# Designing a nanobody against a glutathione S-transferase

How does a protein grip a surface that is largely polar and carries both kinds of charge? Every polar group at such a site already has water for a partner, and a binder has to offer something at least as good. That was the problem posed by the glutathione S-transferase of Dioscorea zingiberensis. All the structures and effects described here came from computation, with no experiment behind them.

The target sequence was: MGEKGVKLFGTWASPFSLRVELALKLKGVEYEFMDEDLQNKSQELLHYNPITKKIPVLVHNGKPLAESTVIVEYVDEAWPNGYRIMPQDPFEKAQARFWAHFIEDKCLKAVFPVYTSTGEELNKAVKEAQETLKALEKALEGKKFFGGETIGYLDIVAGWMPYLIRMTEELAGVTVVDAGTLPLLNAWFDDFLDVDVVKSSLPPKDKLYAFNRARREKLQSGQKAH

The starting nanobody was: EVQLVESGGGLVQPGGSLRLSCAASGSIFRYGYTAWYRQAPGKGRELVAGITFTGSTDYADSVKGRFTISRDNAKNTLYLQMNSLRPEDTAVYYCAFSPRGITRGGGPDYWGQGTLVTVSS

The predicted pose of the binder on its target:
């Protein structure tokens, strides 16, 4: 039976939507992308995720599922043949979930203030981001990717870092990741961005830059940004 | 960054044929929606033909049976074979790529610079 009835509700600029797109593409699963306007969310999105009303939402044969990391694990299990995303060993799987939680709870929260801050607060935010990211390098020791020789679950979860951190550095005029401070992540940034499915999945750099510059300005002015 | 470069345009008589090529700067055709659009003088861009990453094709009604979209993933090249050309096919032809596949509410994210096709007796 051919694959059908797969819809992904997301936005073109969302790193969380990108996680699901990478998973589906690695599995060779065709999907329809439902590009949402978060200022004017569709009735279809609100129907499928009335609880959090957020993207991404995967709808598979009419059944909705929210939360990007939950969706990625679902995709790996629902299409079990071919490319493997999660480790098979139970302990390695648990470790992957630990680091995915660390990325969501610590790394994202540590990097976000670099994106929004200025002056002395920015300098402090950079140092705190570097300290948090240094801990993450433990998961990358001795590997090209977090998944080993090929990208896996943690690479997908962390996949916002190589392009959004670089973009943040440009917008804020700082350095967070380089060979001196974070050598493993610095190398991984280049290696991850060179993966064919990743290159094929990113929006145009100039478009994403303009979007994030405008969003950063709104956040710095105290206005809500999306 | 994805770059798209079209070639193969030119002047051709009605009833003639041309083959357009689009070279990409990466292995993008395996993982996205690629398409040919065209823009006639004084008109907007319109879809001519598209192909999804799984190989499904779609054509504008005006070109069905005359044009064929194809790709070579190993060469990162998209093709448009145009047969039985008509003066109405005169346009700038653009190669386009959408990373997110078929998208409700949006057009492709990446565009080439275009190649001119003139069909004139």
């Amino acid at each position: 039976m051919g694959e059908k009835g797969v819809k992904l509700f997301g936005t073109w600029a969302s790193p969380f939507s990108l996680r699901v797109e990478l998973a589906l593409k690695l599995k060779g699963v065709e999907y329809e992308f439902m590009d949402e306007d978060l200022q004017n969310k569709s009735q279809e999105l609100l129907h499928y995720n009335p609880i959090t009303k957020k993207i991404p939402v995967l709808v598979h044969n009419g059944k909705p599922l929210a939360e990007s990391t939950v969706i990625v694990e679902y995709v790996d299990e629902a299409w079990p043949n071919g490319y493997r995303i999660m480790p098979q060993d139970p302990f390695e799987k648990a470790q992957a979930r630990f680091w995915a939680h660390f990325i969501e709870d610590k790394c994202l929260k540590a990097v976000f203030p670099v994106y929004t801050s200025t002056g002395e607060e920015l300098n402090k935010a950079v140092k705190e981001a570097q300290e948090t990211l240094k801990a993450l390098e433990k998961a990358l020791e001795g590997k090209k990717f977090f998944g080993g020789e090929t990208i896996g679950y943690l690479d997908i979860v962390a996949g916002w870092m190589p392009y959004l951190i670089r973009m943040t550095e440009e917008l804020a005029g700082v350095t967070v990741v380089d060979a001196g401070t974070l050598p493993l992540l610095n190398a991984w940034f280049d290696d991850f961005l060179d993966v064919d499915v990743v290159k094929s999945s990113l929006p145009p750099k100039d478009k994403l830059y303009a979007f994030n510059r405008a969003r950063r300005e709104k956040l710095q002015s105290g206005q809500k940004a999306h | 960054e994805v770059q798209l470069v079209e070639s193969g345009g030119g002047l051709v008589q009605p009833g003639g044929s041309l083959r357009l090529s689009c070279a990409a700067s990466g292995s993008i055709f395996r993982y996205g929606y690629t398409a040919w659009y065209r823009q006639a003088p004084g008109k907007g861009r319109e879809l001519v033909a598209g192909i999804t990453f799984t190989g499904s094709t779609d054509y504008a009604d005006s070109v069905k049976g005359r044009f064929t979209i194809s790709r070579d993933n190993a060469k990162n090249t998209l093709y448009l074979q145009m047969n039985s050309l008509r003066p109405e096919d005169t346009a700038v032809y653009y190669c386009a790529f959408s990373p997110r596949g078929i998208t409700r509410g949006g057009g492709p994210d990446y565009w080439g610079q275009g190649t001119l096709v003139t069909v004139s007796s």

Residues are numbered sequentially along each chain, without an antibody numbering scheme.

The target offered a strand carrying Glu32, Phe33, Met34 and Asp35, preceded by Glu30 in a loop. It also offered a helical patch of Lys25, Asp196, Val197 and Ser200, and a loop around Pro204. The binder's CDR1 lay on the helical patch, its CDR2 met Glu30, and its CDR3 reached both the strand and Pro204. Each variant was built on the best design so far, which we will call the reference, and compared with it.

## 1. Tyr110His

Introducing Tyr110His into the binder's CDR3 decreased its predicted affinity for the target. The tyrosine had rested on the target's Pro204 and hydrogen-bonded to the backbone of Leu202. Histidine made no lasting contact, and the binder's Glu1 also slipped off Pro204. Aromatic rings stack well on proline, and the smaller, more polar imidazole probably served less well. The starting design remained the reference.

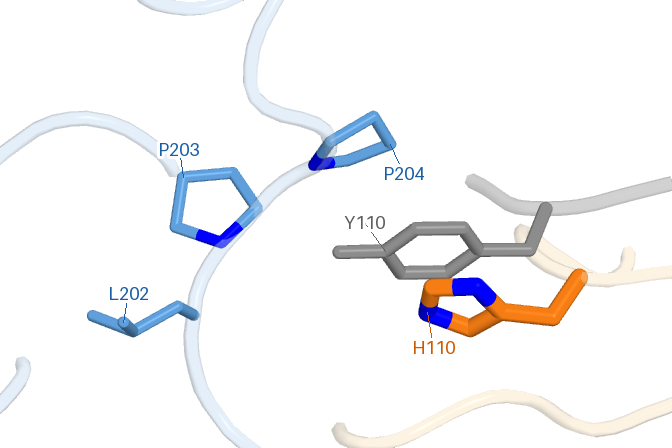
Tyr110His beside the target's Leu202, Pro203 and Pro204, with the old side chain in gray, the new one in orange and target residues in blue. The close-ups each come from a single predicted structure, whose polar contacts are dashed; the text counts only contacts that most of the models share.

## 2. Ile102Arg

Predicted binding strength for the Ile102Arg variant seemed higher than for the reference. In CDR3, isoleucine had held the target's Phe33 only through a backbone-to-backbone hydrogen bond. Arginine kept that bond and added a salt bridge to the target's Glu30. A long, positive side chain reaching an acid was the likely source of the gain, and Arg102 was carried forward.

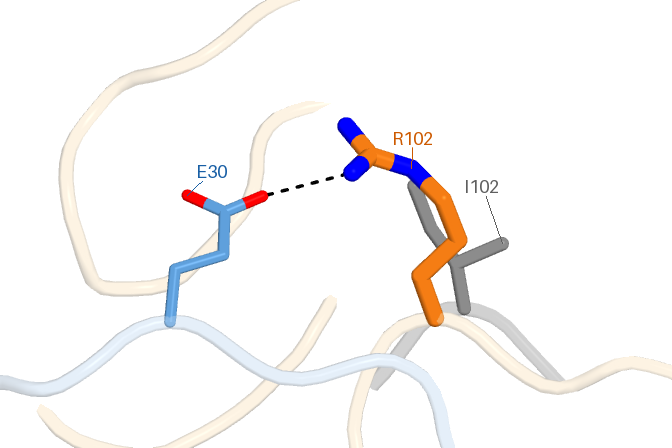
Ile102Arg with the target's Glu30.

## 3. Phe97Leu and Gly105Ile

When Phe97Leu and Gly105Ile were introduced into CDR3, the computed verdict was severe impairment. Phenylalanine had leaned on the target's Ser200, a contact leucine did not sustain. Position 105 only grazed the target's Asp35, before and after. Elsewhere, the binder's Tyr31 and Thr52 lost their hydrogen bonds to Lys25 and Glu30. Losing the ring or the flexible glycine could have shifted the loops, but their effects could not be separated. Neither substitution was kept.

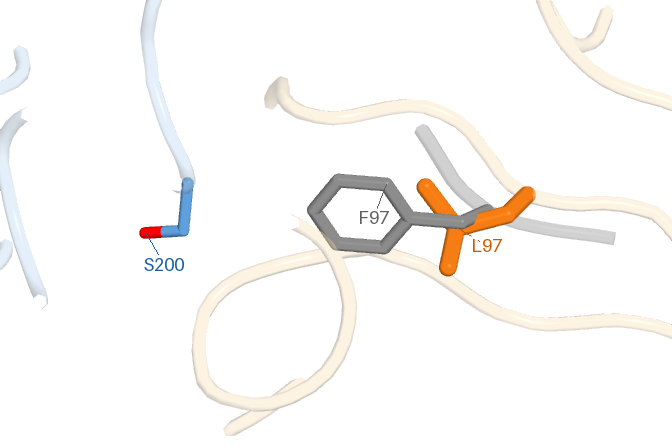
Phe97Leu with the target's Ser200.

## 4. Arg104Thr

With Arg104Thr, modelled engagement of the target waned. This CDR3 arginine had paired its backbone with the target's Phe33 and Asp35, packed against Met34 and formed a salt bridge with Glu44. Threonine held none of these steadily. Removing a positive charge near the target's Lys7 might have eased some repulsion, but apparently too little to compensate. Arginine stayed.

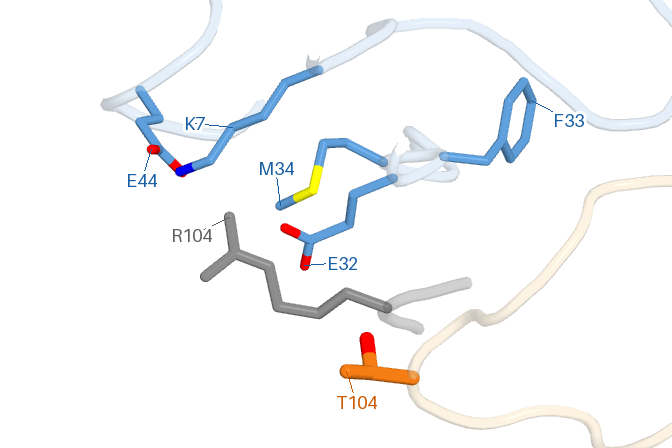
Arg104Thr with the target's Lys7, Glu32, Phe33, Met34 and Glu44.

## 5. Arg104Leu and Tyr110His

The variant combining Arg104Leu and Tyr110His looked, in the predictions, like a far worse binder than the reference. Leucine packed against the target's Glu32 and Met34 and kept the backbone bond to Phe33, but gave up the Glu44 salt bridge and the bond to Asp35. Histidine did touch Pro204 this time, though without tyrosine's hydrogen bonds to the neighboring backbone. Packing seemed a poor exchange for these polar contacts, and both substitutions were dropped.

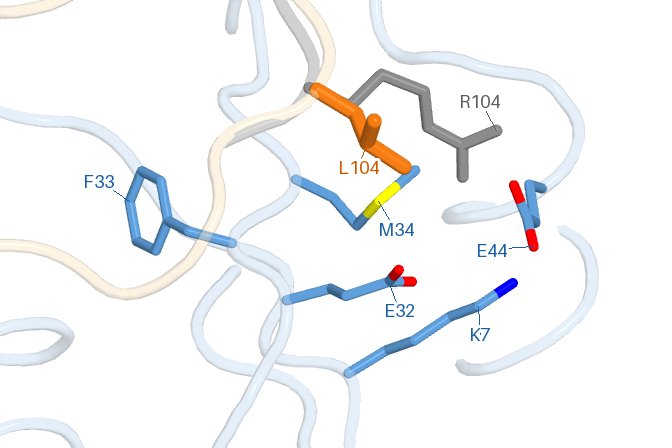
Arg104Leu with the target's Lys7, Glu32, Phe33, Met34 and Glu44.

## 6. Phe97Leu and Thr103Ser

Predicted binding by the variant with Phe97Leu and Thr103Ser trailed far behind that of the reference. Leucine again lost touch with the target's Ser200, while serine, like threonine, merely brushed Phe33 and Asp35. Suspicion therefore fell on Phe97Leu, although it was never tried alone. The reference stood.

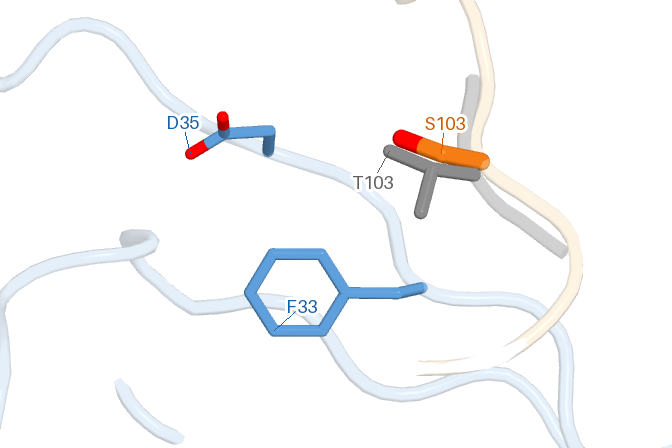
Thr103Ser with the target's Phe33 and Asp35.

## 7. Tyr31Glu and Thr54Val

Introducing Tyr31Glu in CDR1 and Thr54Val in CDR2 sharply decreased predicted affinity. The binder's tyrosine had spread across the target's Lys25, Asp196, Val197 and Ser200. Glutamate kept the backbone bond to Lys25 but packed only on Val197 and Ser200, and its charge may have been unwelcome near Asp196. Valine, shaped like threonine but lacking the hydroxyl, still touched the target's Glu30 but could not hydrogen-bond to it. Either change could have been costly, and neither was retained.

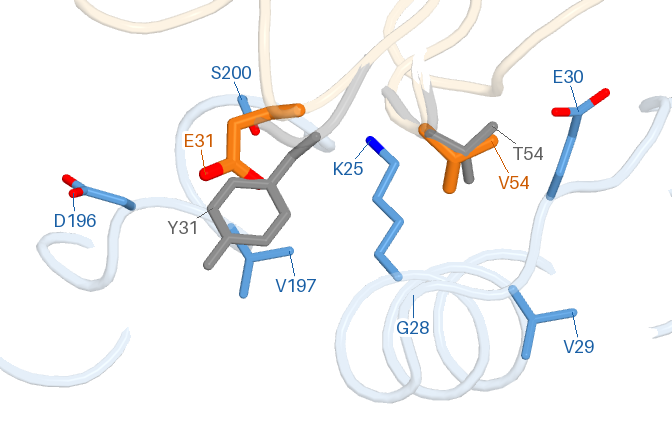
Tyr31Glu and Thr54Val with the target's Lys25, Gly28, Val29, Glu30, Asp196, Val197 and Ser200.

## 8. Ser98Asn and Gly106Ser

For the variant with Ser98Asn and Gly106Ser, both in CDR3, computed binding strength seemed higher than for the reference. Position 98 had no stable target contact with either residue. Gly106 had had none either, but serine packed against the target's Asp35 and hydrogen-bonded to it. The binder's Arg100 also left Glu21 and formed a salt bridge with Asp35. Better pairing of that acid plausibly helped, though Asn98 may have contributed by shaping the loop. This variant became the reference.

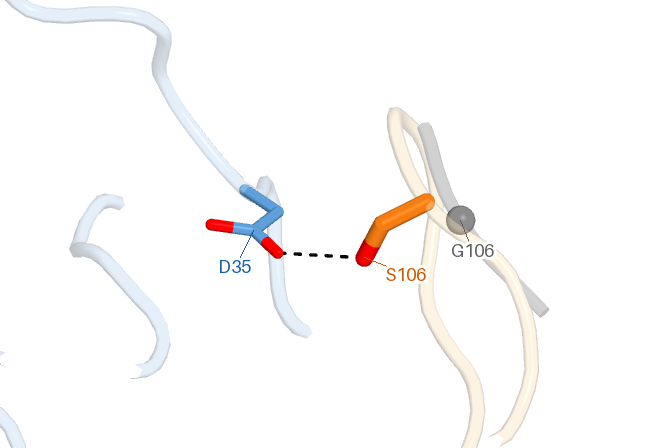
Gly106Ser with the target's Asp35.

## 9. Ser56Lys and Arg104Leu

With Ser56Lys in CDR2 and Arg104Leu in CDR3, the predicted verdict was a large impairment. Ser56 had hydrogen-bonded to the target's Glu30, whereas lysine found no steady partner, and the binder's Arg102 lost its salt bridge there too. Leu104 still held Phe33 and Met34, but forfeited the backbone bond to Asp35 and the salt bridges this reference made to Glu32 and Glu44. An uncharged side chain again seemed ill suited to those acids. The pair was set aside.

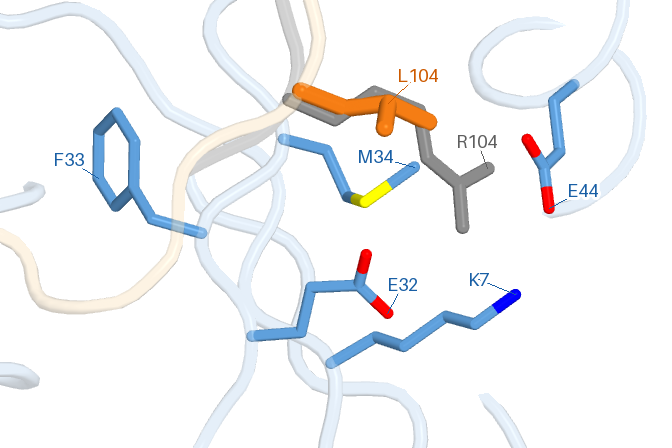
Arg104Leu with the target's Lys7, Glu32, Phe33, Met34 and Glu44.

## 10. Phe29Leu and Ser56Lys

With Phe29Leu and Ser56Lys together, predicted engagement of the target intensified. Position 29, in CDR1, made no persistent target contact before or after. Lys56 gave up serine's hydrogen bond to the target's Glu30 and only skimmed that residue, so the contacts did not explain the gain. Still, lysine was evidently tolerated here, which pointed toward Arg104Leu as the trouble in the previous variant. Both substitutions joined the reference.

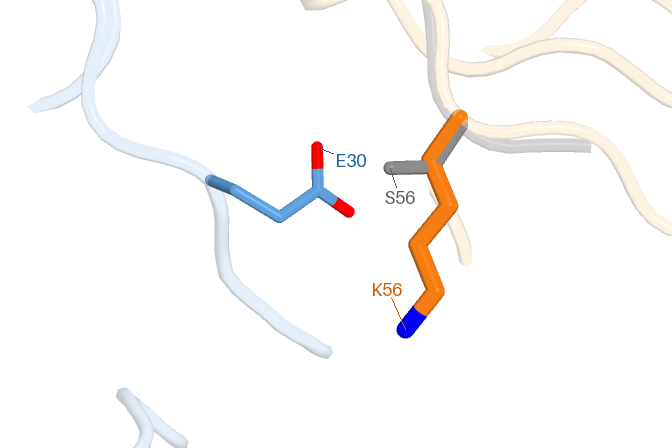
Ser56Lys with the target's Glu30.

## 11. Arg102Leu and Arg104Asn

The variant carrying Arg102Leu and Arg104Asn looked like a worse binder than the reference in the model. Both new residues kept backbone bonds to the target's Phe33, and asparagine still contacted Met34 and Asp35. However, the salt bridge from position 102 to Glu30 was gone, as were the polar links from the binder's Arg100 and Ser106 to Asp35. Backbone pairing apparently could not make up for lost positive charge along this acidic stretch. Both arginines stayed.

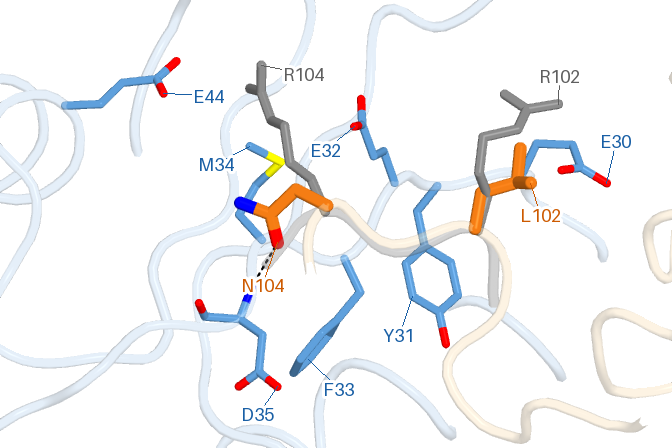
Arg102Leu and Arg104Asn with the target's Glu30, Tyr31, Glu32, Phe33, Met34, Asp35 and Glu44.

## 12. Tyr31Asn

Predicted binding by the Tyr31Asn variant resembled that of the reference. Asparagine lost tyrosine's packing on the target's Lys25 and Asp196, and the binder's Arg102 lost its salt bridge to Glu30. Yet it kept the backbone bond to Lys25, still touched Val197 and Ser200, and added a hydrogen bond to Ser200. That new bond may have offset the losses. With no gain, tyrosine was retained.

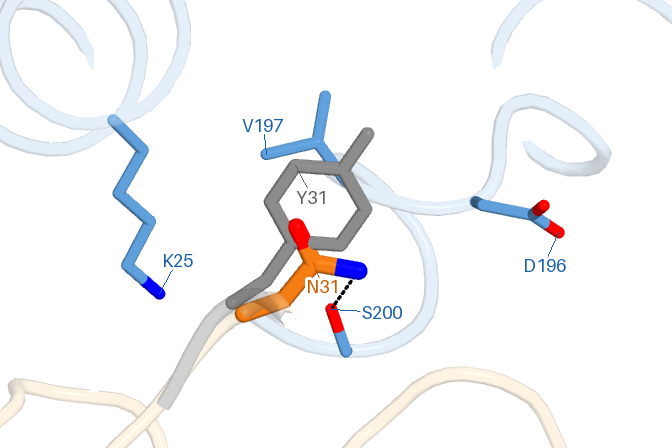
Tyr31Asn with the target's Lys25, Asp196, Val197 and Ser200.

## 13. Tyr31Ile

Introducing Tyr31Ile into the binder lowered its expected affinity. Isoleucine packed against the same target residues as tyrosine, but the backbone hydrogen bond to Lys25 disappeared, and the binder's Ser27 came away from Asp196. A side chain branched so near the backbone may have disturbed CDR1. Beside the asparagine result, this suggested that packing alone was not enough here. The reference was unchanged.

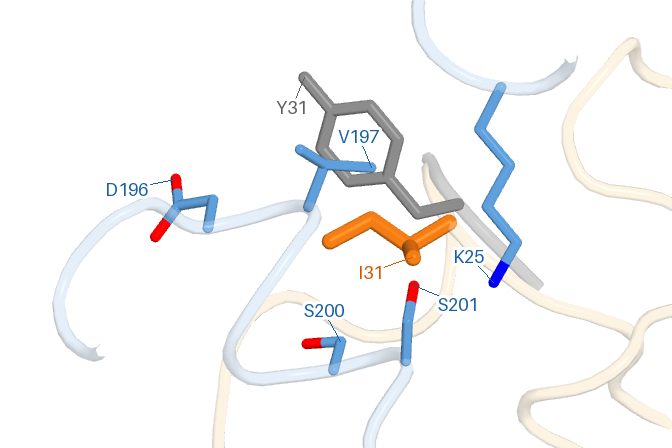
Tyr31Ile with the target's Lys25, Asp196, Val197, Ser200 and Ser201.

## 14. Thr103Ile

Binding strength for the Thr103Ile variant was predicted to be far lower than for the reference. Both residues packed against the target's Phe33, so the visible losses lay elsewhere in CDR3: Arg100 lost its salt bridge to Asp35, and Ser106 no longer packed there. The bulkier, nonpolar side chain may have displaced the loop from that acid. Threonine stayed.

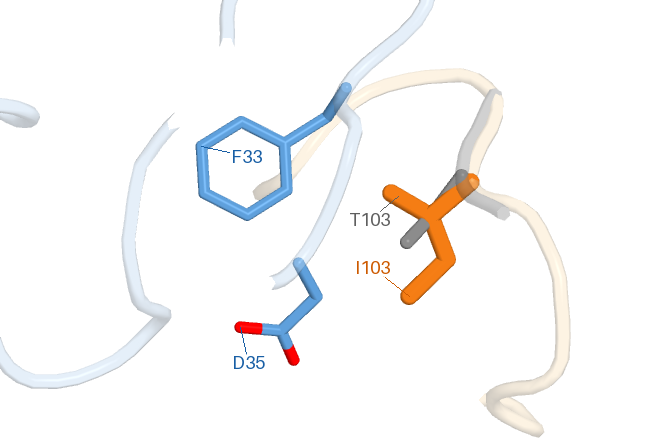
Thr103Ile with the target's Phe33 and Asp35.

## 15. Tyr31Val and Thr52Tyr

When Tyr31Val and Thr52Tyr were introduced, the computed verdict was a steep decline. The binder's Tyr31 had covered the helical patch, and Thr52 in CDR2 had hydrogen-bonded to the target's Glu30. The variant could not be placed on the target with confidence, so there were no new contacts to interpret. Branching at position 31 or added bulk at 52 were only possible explanations, and neither substitution was kept.

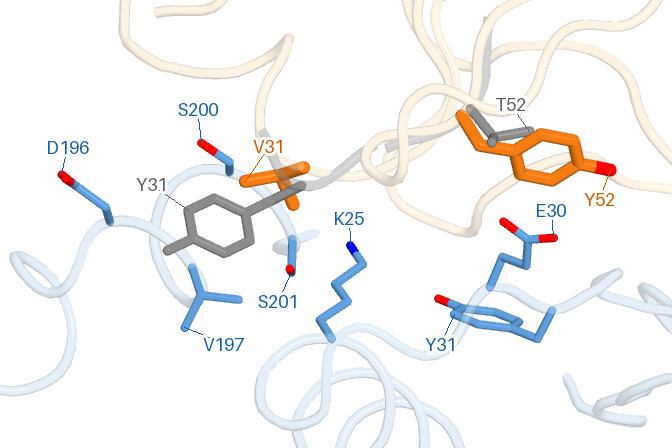
Tyr31Val and Thr52Tyr with the target's Lys25, Glu30, Tyr31, Asp196, Val197, Ser200 and Ser201.

## What this target wanted from a binder

The best design was variant 10, carrying Phe29Leu, Ser56Lys, Ser98Asn, Ile102Arg and Gly106Ser. It was predicted to bind far better than the starting nanobody, with a confidently modelled interface.

Its sequence was: EVQLVESGGGLVQPGGSLRLSCAASGSILRYGYTAWYRQAPGKGRELVAGITFTGKTDYADSVKGRFTISRDNAKNTLYLQMNSLRPEDTAVYYCAFNPRGRTRGSGPDYWGQGTLVTVSS

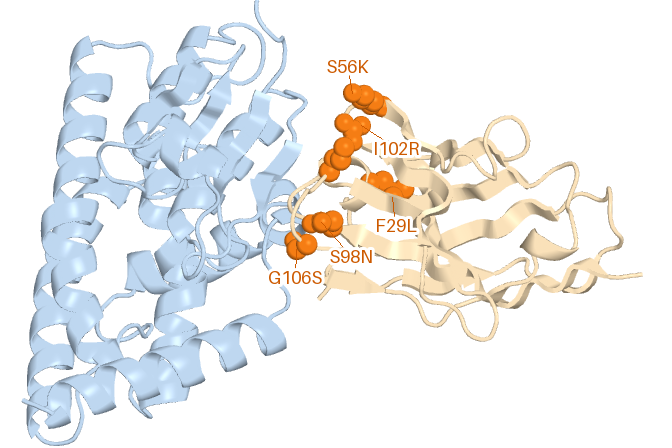
The final complex, with the target in pale blue, the binder in pale orange and side chains that differ from the start as orange spheres.

The predictions favored a CDR3 that paired its backbone with the target's strand at Phe33 and Asp35 while supplying partners for the nearby acids. That meant arginine at binder positions 100, 102 and 104, and small hydroxyl-bearing residues at 52 and 54 for the target's Glu30 and at 106 for Asp35. On the other side of the site, they favored the binder's Phe97 against Ser200 and Tyr110 against Pro204, with Asp109 paired to the target's Lys207. Binder position 31 accepted tyrosine or asparagine, both of which preserved the backbone bond to Lys25.

The predictions argued against uncharged replacements for Arg104, histidine at 110, and isoleucine at 31 or 103. Leucine at 97 and glutamate at 31 were also suspect, though tested only alongside other changes. Above all, they disfavored giving up a salt bridge or hydrogen bond for nonpolar packing alone.